# Side-chain swaps in a minibinder against a bacterial PIN domain-containing protein

The target was a bacterial PIN domain-containing protein.

Target sequence: MKILFDINIILDVLLNRKDFVNLSATLLGFVENKRLEGYLCATSLTTIDYLIAKSLNRSQARIEIKKLLTLFQIAEVNHKVLRLSVESEFKDFEDAVQYYSAECLKLNGLVTRNLKDYKTATLPVYSPDELWHIIQTGKYDQGMH

Starting binder sequence: NDDDDEALAELVRELEEAAREADEAGDYKHSFTFFLLAGELQFIAEQLKEAEEAGDDEGAAFLREEYRELLRRVPDRRVLVREEQEERAEQQ

Folding the sequences together gives this model.
């Protein structure tokens, strides 16, 4: 399964967001153990660098970017992705760019806590809990769910 | 139970310390591994408590096995320190 991670799933881990960090870390653990193929939108890395530098410092931000590059593949942002994004009905341009970077690569889905922001999506969009259960049921007898 | 909760808390602290040490050594792969394991163990332990309180015996049995699999990925701390020391010596 090839899944694009919404930037907030990454920030949950990097900023240790107490209500979300444990489940988000579990999903990143699936990527590390190759139970998922994880993708990040290229613009998410620049935003993460900026936010971590503001929250902590520039040196720590670069360390965190290095960590992410060992774990994730990158969904590129080219002219086509940007054109589809600007012409879309998405309210948030960054959400549109994340979505179309995944769609143009024909990924299997996207994971986010903000399902409502992706109502116009044709690619599957999962909550963290939904994605966790999908991977877990791959270990269960499917007839039990 | 209270004994399992204390063991988990101590293990989480050890993993977080190992993650910090790996960061300081520039070993970002193991740093992420240790930090993610700490979160994974805590999440599964939370899910197991919820399954037990709900009387979901099948879910609890599955989650206990997931927890054991995660524990098998926790490195022996003495081995980790030794491998780090050997890597530093080779680089110098």
């Amino acid at each position: 399964m090839k899944i694009l991670f919404d930037i907030n799933i990454i920030l949950d881990v990097l900023l240790n967001r107490k209500d979300f960090v444990n489940l988000s870390a579990t999903l990143l653990g699936f990527v590390e153990n190759k139970r998922l193929e994880g993708y990040l939108c290229a613009t998410s890395l620049t935003t993460i660098d900026y936010l971590i530098a503001k929250s902590l410092n520039r040196s720590q931000a670069r360390i965190e970017i290095k960590k992410l590059l060992t774990l994730f593949q990158i969904a590129e942002v080219n002219h086509k992705v940007l054109r589809l994004s600007v012409e879309s009905e998405f309210k948030d341009f960054e959400d549109a760019v994340q979505y179309y970077s995944a769609e143009c690569l024909k990924l299997n889905g996207l994971v986010t806590r903000n399902l409502k922001d992706y109502k116009t999506a044709t690619l599957p969009v999962y909550s963290p809990d939904e994605l966790w259960h999908i991977i877990q049921t791959g270990k269960y007898d499917q007839g039990m769910h | 139970n209270d004994d399992d909760d204390e063991a988990l808390a101590e293990l989480v602290r050890e993993l977080e310390e190992a993650a910090r040490e790996a960061d300081e050594a520039g070993d970002y792969k193991h740093s992420f591994t240790f930090f993610l394991l700490a979160g994974e163990l805590q999440f599964i332990a939370e899910q197991l408590k919820e399954a037990e309180e709900a009387g979901d015996d099948e879910g609890a049995a599955f989650l206990r096995e997931e927890y054991r699999e995660l524990l098998r990925r926790v490195p022996d701390r003495r081995v980790l320190v030794r491998e780090e020391q050997e890597e530093r010596a080779e680089q110098q």

All structures and binding outcomes described here were predicted by computation, and none was measured.

## Along the binder's second helix

The first step modeled Gly39Thr, at a binder position that only grazed the target's Asn22, Ala25 and Thr26. The swap appeared to impair binding severely. No reliable bound arrangement emerged, probably because the helix lay too close to the target to admit a branched side chain. The starting design remained the template, the best design so far, on which each next swap was made.

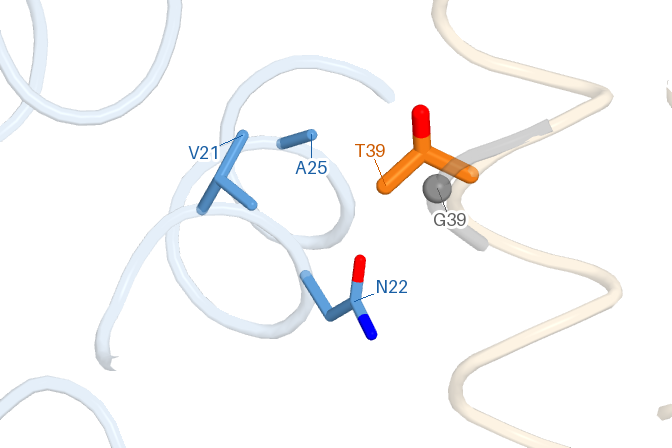
Gly39Thr beside the target's Val21, Asn22 and Ala25, with the old side chain gray, the new one orange and target residues blue. Dashes in these pictures mark polar contacts in a single prediction; some don't hold up in repeat predictions, and the text doesn't count them.

Phe32Leu replaced a ring that rested against the target's Leu14, Lys67, Leu68 and Leu71. With this swap, engagement was predicted to be enhanced, and the variant became the template. Of those partners, leucine kept only Leu71. The contacts did not explain the gain, although a smaller nonpolar group may have let the helix settle more comfortably.

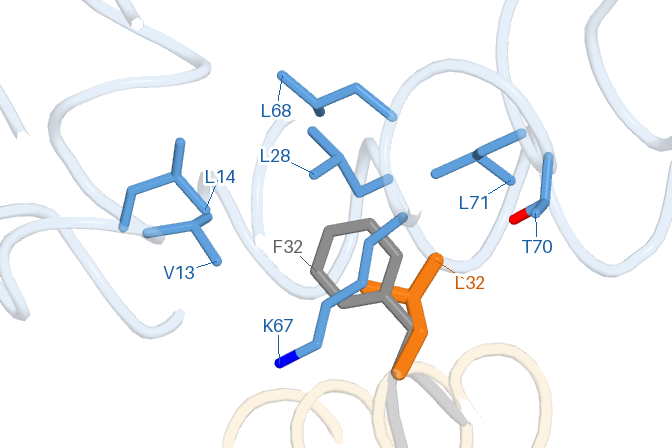
Phe32Leu among the target's Leu14, Lys67, Leu68 and Leu71.

Ser31Ala removed the hydroxyl through which the binder's Ser31 hydrogen-bonded to the target's Lys67. For this variant, predicted binding deteriorated sharply. The complex could not be modeled with confidence, and since alanine adds no bulk, the missing hydrogen bond was the likeliest cause.

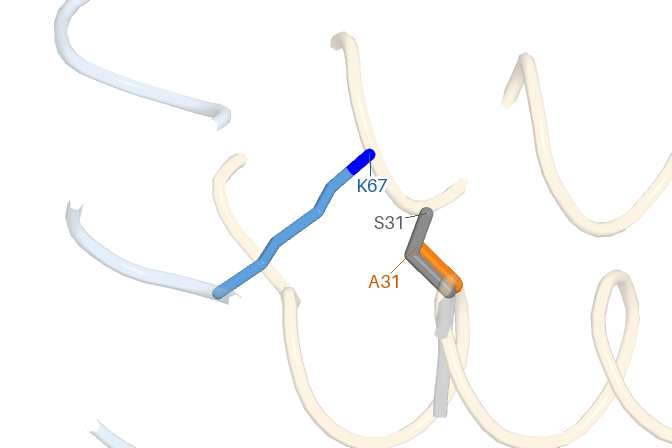
Ser31Ala, laid onto the template's pose, beside the target's Lys67.

Leu36Phe enlarged a binder side chain that lay against the target's Ala25 and Leu28. As a result, computed affinity fell steeply. The ring kept both partners and reached the target's Gly29, Glu32 and Leu71, but the binder's Leu32 shifted from Leu71 to Lys67, and its Thr33 no longer leaned on Glu32. The extra bulk seemed to displace neighbors that already fitted well.

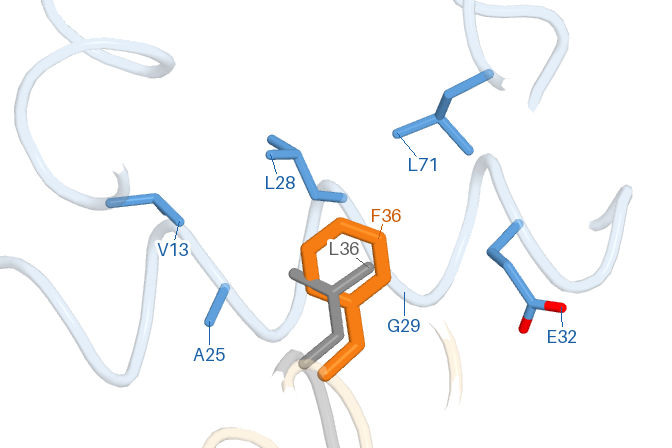
Leu36Phe with the target's Ala25, Leu28, Gly29, Glu32 and Leu71.

The next step modeled Leu32Lys, where the binder's leucine touched the target's Leu71. It appeared to weaken binding drastically. No dependable complex was obtained, plausibly because a positive charge was unwelcome among the target's leucines and beside its Lys67.

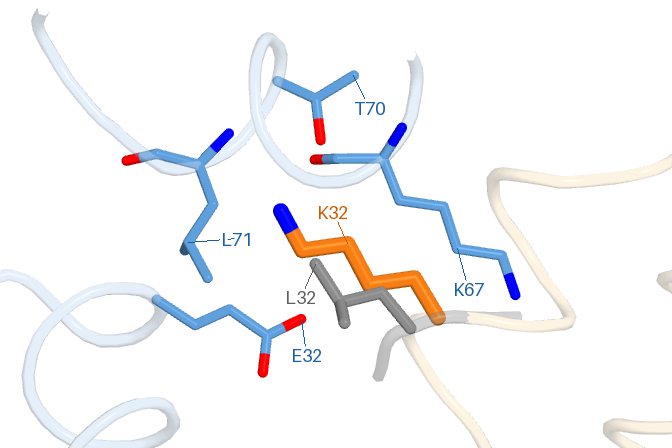
Leu32Lys, laid onto the template's pose, near the target's Lys67 and Leu71.

Glu40Ile and Arg73Lys were made together. The binder's Glu40 had rested on the target's Thr26, while Arg73, on the third helix, formed a salt bridge with the target's Glu32 and a hydrogen bond with its Asn33. With both swaps, engagement was expected to be greatly impaired. The binder found no convincing placement. A branched side chain at 40 or the loss of arginine's reach could have been responsible, but the two could not be separated.

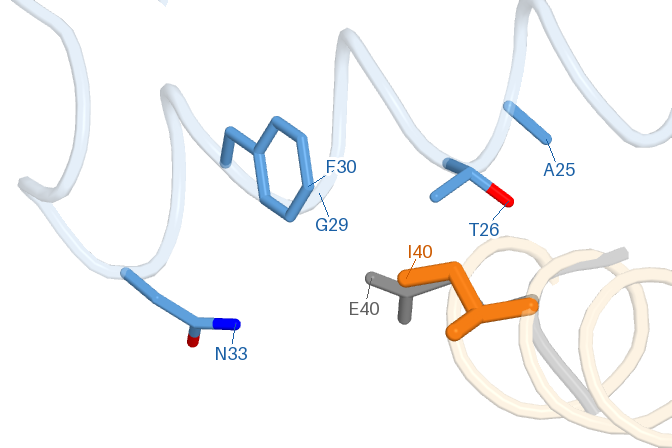
Glu40Ile, laid onto the template's pose, near the target's Thr26, Gly29 and Asn33.

## Near the target's C-terminal end

Ile44Leu reshaped a second-helix side chain that contacted the target's Trp132. For this variant, binding probably persisted unchanged, and the template was kept. Leucine left Trp132 and merely brushed the target's Gln136. Elsewhere, the binder's Phe35 reached the target's Val21, and its Glu40 approached the like-charged Glu32. The contact between position 44 and Trp132 seemed dispensable.

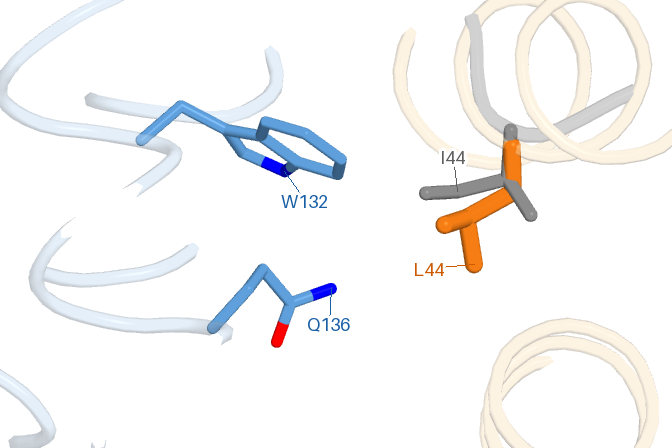
Ile44Leu beside the target's Trp132 and Gln136.

Glu66Ile took the charge from a third-helix residue that formed salt bridges with the target's Arg35 and Lys139 and also lay along Gln136. Predicted affinity held, and the swap was not adopted. Isoleucine made only glancing contact with Arg35, and the binder's Glu69 also lost its bridge to Lys139. These ion pairs may have contributed little, as is common at solvent-exposed edges, or new contacts may have compensated: the binder's Leu32 met the target's Lys67, and Phe35 met Asn16 and Val21.

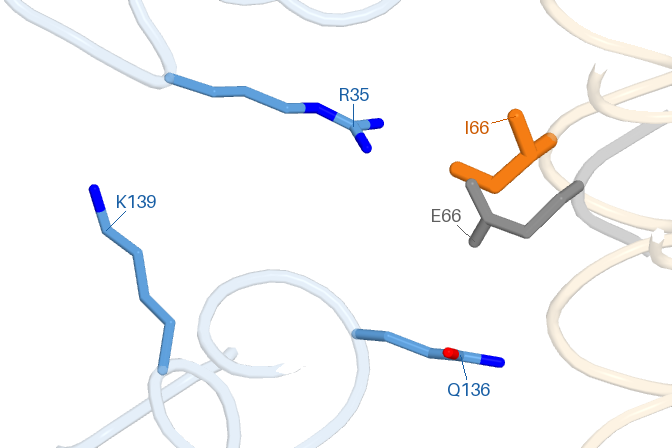
Glu66Ile with the target's Arg35, Gln136 and Lys139.

## Around the target's Lys67 and Asn22

Tyr28Glu was modeled together with Leu32Phe. The binder's Tyr28 had lain across the target's Ile63, Lys66 and Lys67, and Leu32 against Leu71. The pair appeared to impair binding. Glu28 retained only Lys67, while Phe32 recovered its original partners. Losing the tyrosine's broad surface may have hurt, but phenylalanine had already fared worse than leucine at 32 and could itself have accounted for the decline.

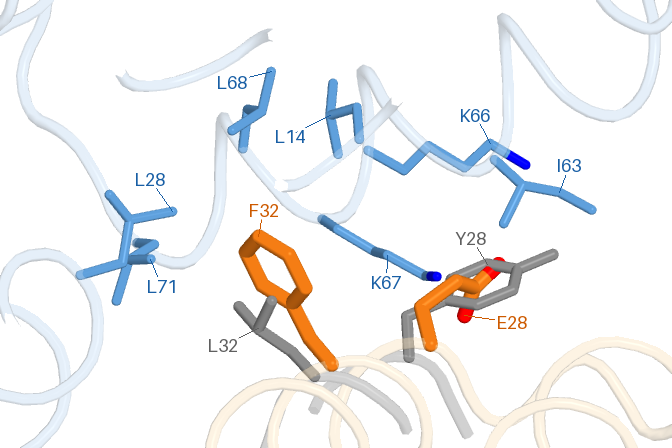
Tyr28Glu and Leu32Phe with the target's Leu14, Ile63, Lys66, Lys67, Leu68 and Leu71.

Asp23Val and Leu70Val followed. Asp23, on the binder's first helix, formed a salt bridge with the target's Lys67 despite lying near the like-charged Glu64; Leu70, on the third, had no lasting target contact. When the binder took on both swaps, its predicted engagement was much weaker. Val23 touched the target's Ile63 instead, and Val70 stayed clear of the target. The binder's Arg73 lost its bridge to Glu32, and Gln42 left Asn22. Losing the ion pair with Lys67 was a plausible cause, though this step did not isolate it.

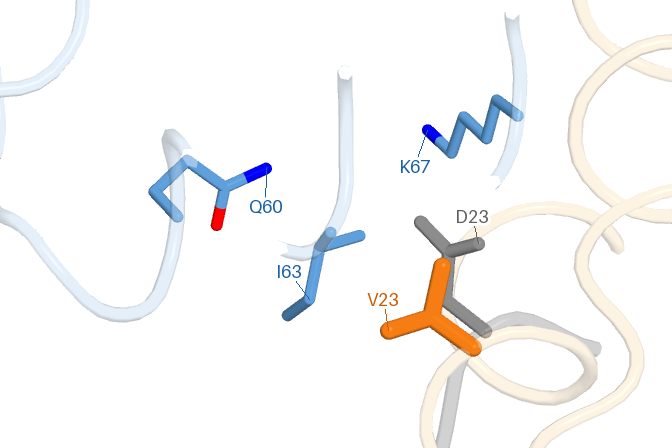
Asp23Val near the target's Gln60, Ile63 and Lys67.

Ser31Pro again replaced the binder's serine that hydrogen-bonded to the target's Lys67. For this variant, modeled binding deteriorated badly. No trustworthy bound structure resulted. Like alanine, proline lacks the hydroxyl, and it may also have strained the helix.

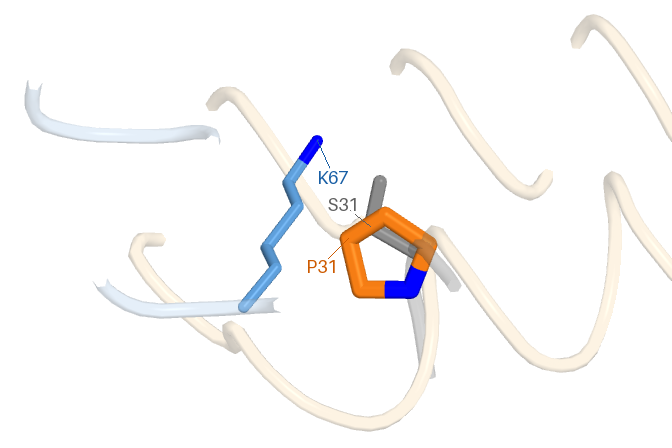
Ser31Pro beside the target's Lys67.

Gly39Ser was combined with Arg73Lys. The glycine had skimmed the target's Asn22, Ala25 and Thr26, and the arginine had bonded to its Glu32 and Asn33. As a result of the pair, computed affinity decreased greatly. Ser39 made the same faint contacts, but the binder's Gln42 lost Asn22, and Lys73 kept the hydrogen bond without the salt bridge. Crowding at 39 would agree with the threonine result, although the lysine might equally have contributed.

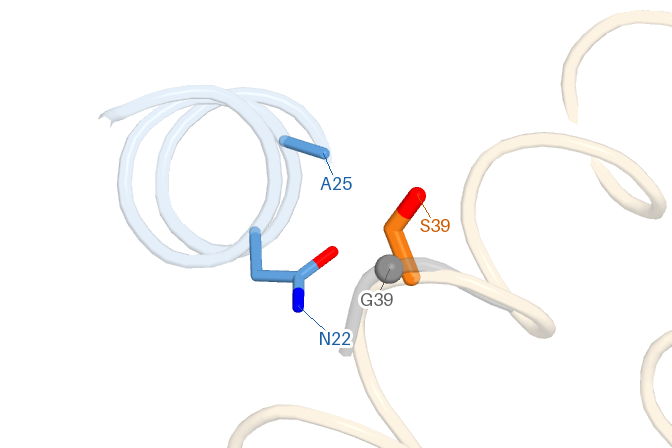
Gly39Ser next to the target's Asn22 and Ala25.

Asp23Val was then modeled alone, removing the binder's carboxylate that paired with the target's Lys67 near Glu64. It appeared to impair binding heavily. Valine again touched the target's Ile63, and the binder's Leu32 gained contact with Lys67, but neither made up the loss. This swap therefore sufficed for a large drop without Leu70Val, suggesting that attraction to Lys67 outweighed any repulsion from Glu64.

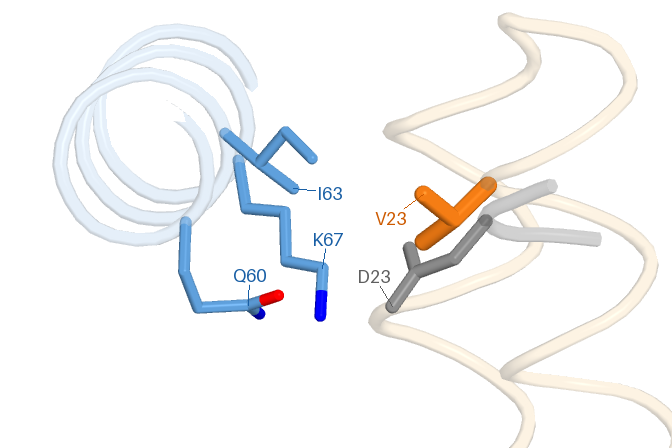
Asp23Val on its own, with the target's Gln60, Ile63 and Lys67.

## The surface around the target's Thr26

Phe43Trp enlarged a binder ring that sat among the target's Asn22, Leu23, Thr26 and Trp132. With tryptophan there, engagement was predicted to be preserved, and the template stood. The new ring kept the same partners, so the site apparently had room for it without rewarding it. The binder's Leu36 and Glu40 drew nearer the target's Glu32, while Arg73 lost its bridge to that residue, a loss evidently tolerable here.

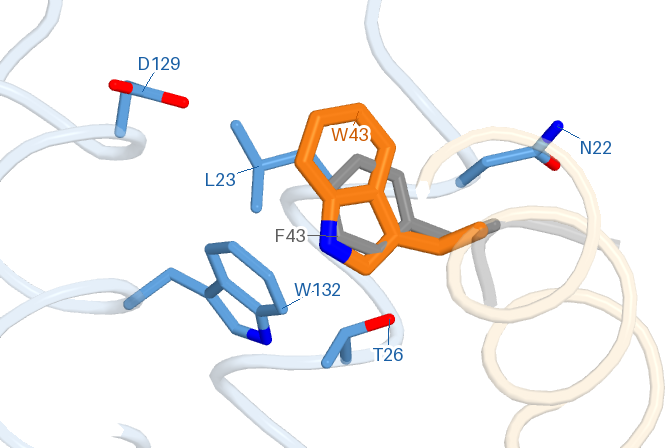
Phe43Trp among the target's Asn22, Leu23, Thr26 and Trp132.

Phe35Lys and Glu40Gln altered two second-helix residues, which touched the target's Val13 and Thr26, respectively. For the double variant, binding probably improved, and it became the template, with Leu32 carried along. Both new side chains kept those partners, and the binder's Leu32 added contact with the target's Lys67. Lysine's hydrocarbon stem could plausibly cover Val13 with its charge left in solvent, while glutamine removed a negative charge that in some models had approached the target's Glu32. Neither swap could be credited individually.

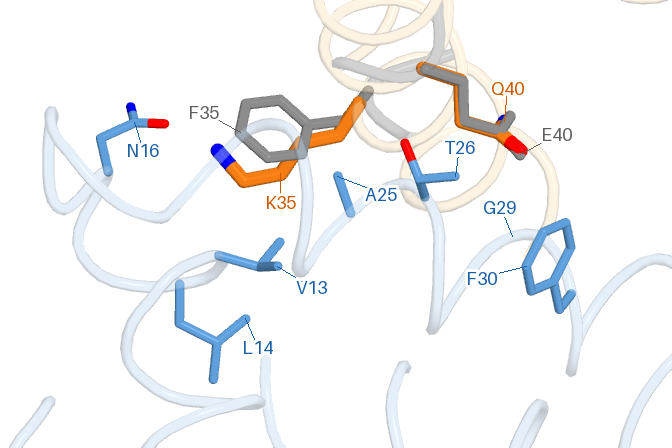
Phe35Lys and Glu40Gln with the target's Val13, Asn16, Ala25 and Thr26.

## The outer helices and position 40

Glu16His and Arg77His changed residues on the binder's first and fourth helices, neither in persistent contact with the target. Predicted affinity held, and the template was retained. Both histidines likewise stayed off the target, which probably explained the tolerance. The binder's Glu58 lost its hydrogen bond and packing with the target's Tyr140 at no evident cost.

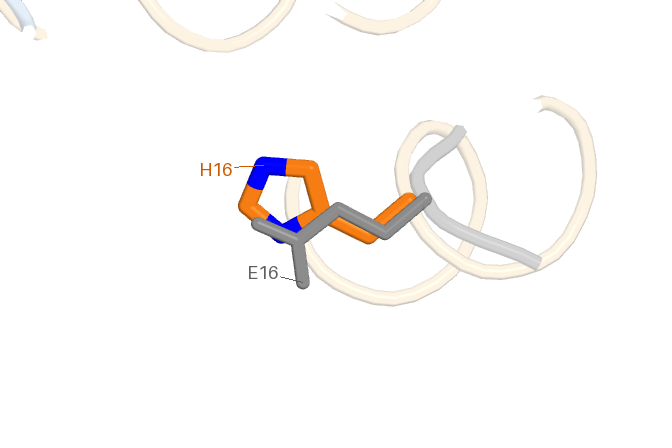
Glu16His, with no target residue near enough to be drawn.

Asp23Val was next modeled with Gln40Glu, replacing the binder's salt-bridge partner for the target's Lys67 and restoring a charge against Thr26. Together they appeared to impair binding. Val23 again met Ile63, and Glu40 stayed on Thr26. The binder's Lys35 gained a hydrogen bond to the target's Asn16, while Glu66 lost its bridge to Arg35 and Glu58 its packing against Tyr140. Since Asp23Val alone had been damaging on the earlier template, the decline could not be assigned to Gln40Glu.

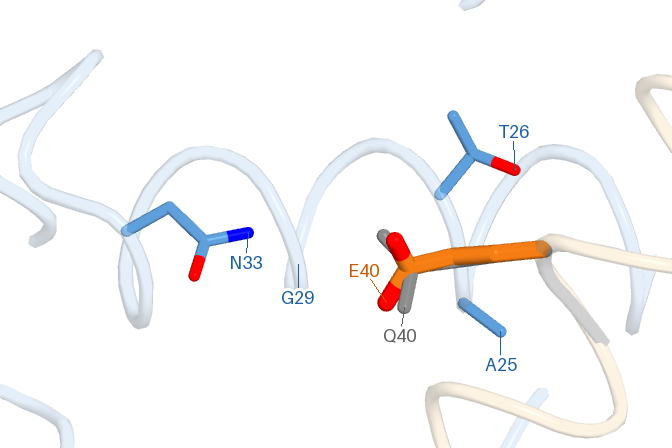
Gln40Glu near the target's Ala25, Thr26, Gly29 and Asn33.

Arg77His was made by itself, at the fourth-helix position with no stable target partner. Engagement was expected to be preserved, and the swap was not carried forward. Histidine also stayed away from the target, and the binder's Glu58 again slipped from Tyr140, suggesting that this peripheral contact mattered little.

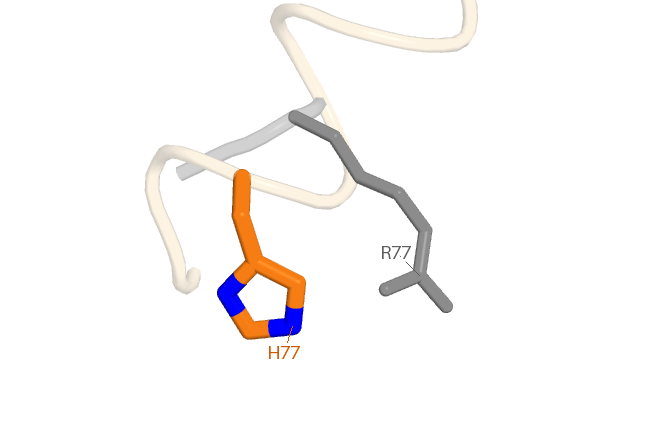
Arg77His, with no target residue close enough to appear.

Gln40Lys put a positive charge where the binder's glutamine rested on the target's Thr26. For this variant, binding probably deteriorated, so glutamine stayed. Lysine kept Thr26 and reached Gly29, and hydrogen bonds formed from the binder's Lys35 and Glu46 to the target's Asn16 and Asn22. However, the binder's Thr33 lost its packing against Glu32, and Glu66 its bridge to Arg35. The longer, charged side chain may have unsettled its neighbors, though the contacts gave no clear explanation.

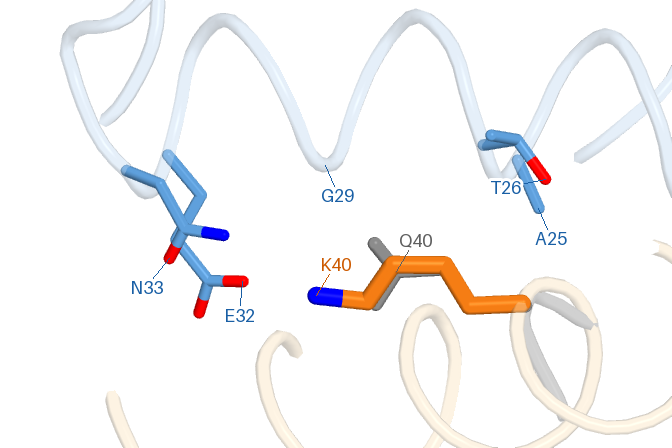
Gln40Lys with the target's Thr26, Gly29, Glu32 and Asn33.

## What the target wants from a binder

The best design carried Phe32Leu, Phe35Lys and Glu40Gln. It was predicted to bind better than the starting design, through a confidently modeled interface.

Final binder sequence: NDDDDEALAELVRELEEAAREADEAGDYKHSLTFKLLAGQLQFIAEQLKEAEEAGDDEGAAFLREEYRELLRRVPDRRVLVREEQEERAEQQ

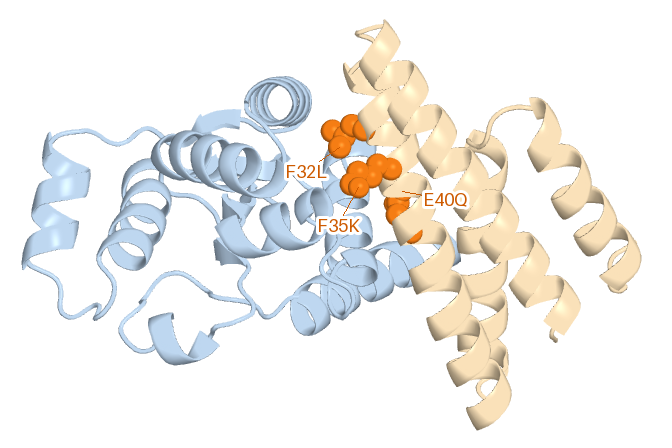
The whole final complex, with the target pale blue, the binder pale orange and the side chains that differ from the start as orange spheres.

The predictions favored a closely fitted second helix, supported by polar partners for the target's Lys67. These were the binder's Asp23, supplying a negative charge, and Ser31, supplying a small hydroxyl; every variant that replaced either fared worse. Along the helix, they favored leucine at 32 against the target's Leu71, leucine at 36 against Ala25 and Leu28, and glycine at 39, where space seemed scarce. Position 43 accepted either phenylalanine or tryptophan beside the target's Leu23 and Trp132. Lysine at 35 and glutamine at 40 were favored as a pair, and neutral glutamine outperformed lysine at 40.

The binder's Tyr28 and Arg73 seemed prudent to keep, although neither was changed alone. Its Thr33, Phe62 and Leu63 also contacted the target but went untested. Positions 16, 44, 66 and 77 tolerated the swaps tried without benefiting from them.

The predictions argued against added bulk at 36 or 39, a positive charge at 32 or 40, and any sacrifice of the polar contacts with the target's Lys67. They also cautioned against simply seeking more contacts, since at both 32 and 36 phenylalanine touched more of the target than leucine did and was predicted to bind less well.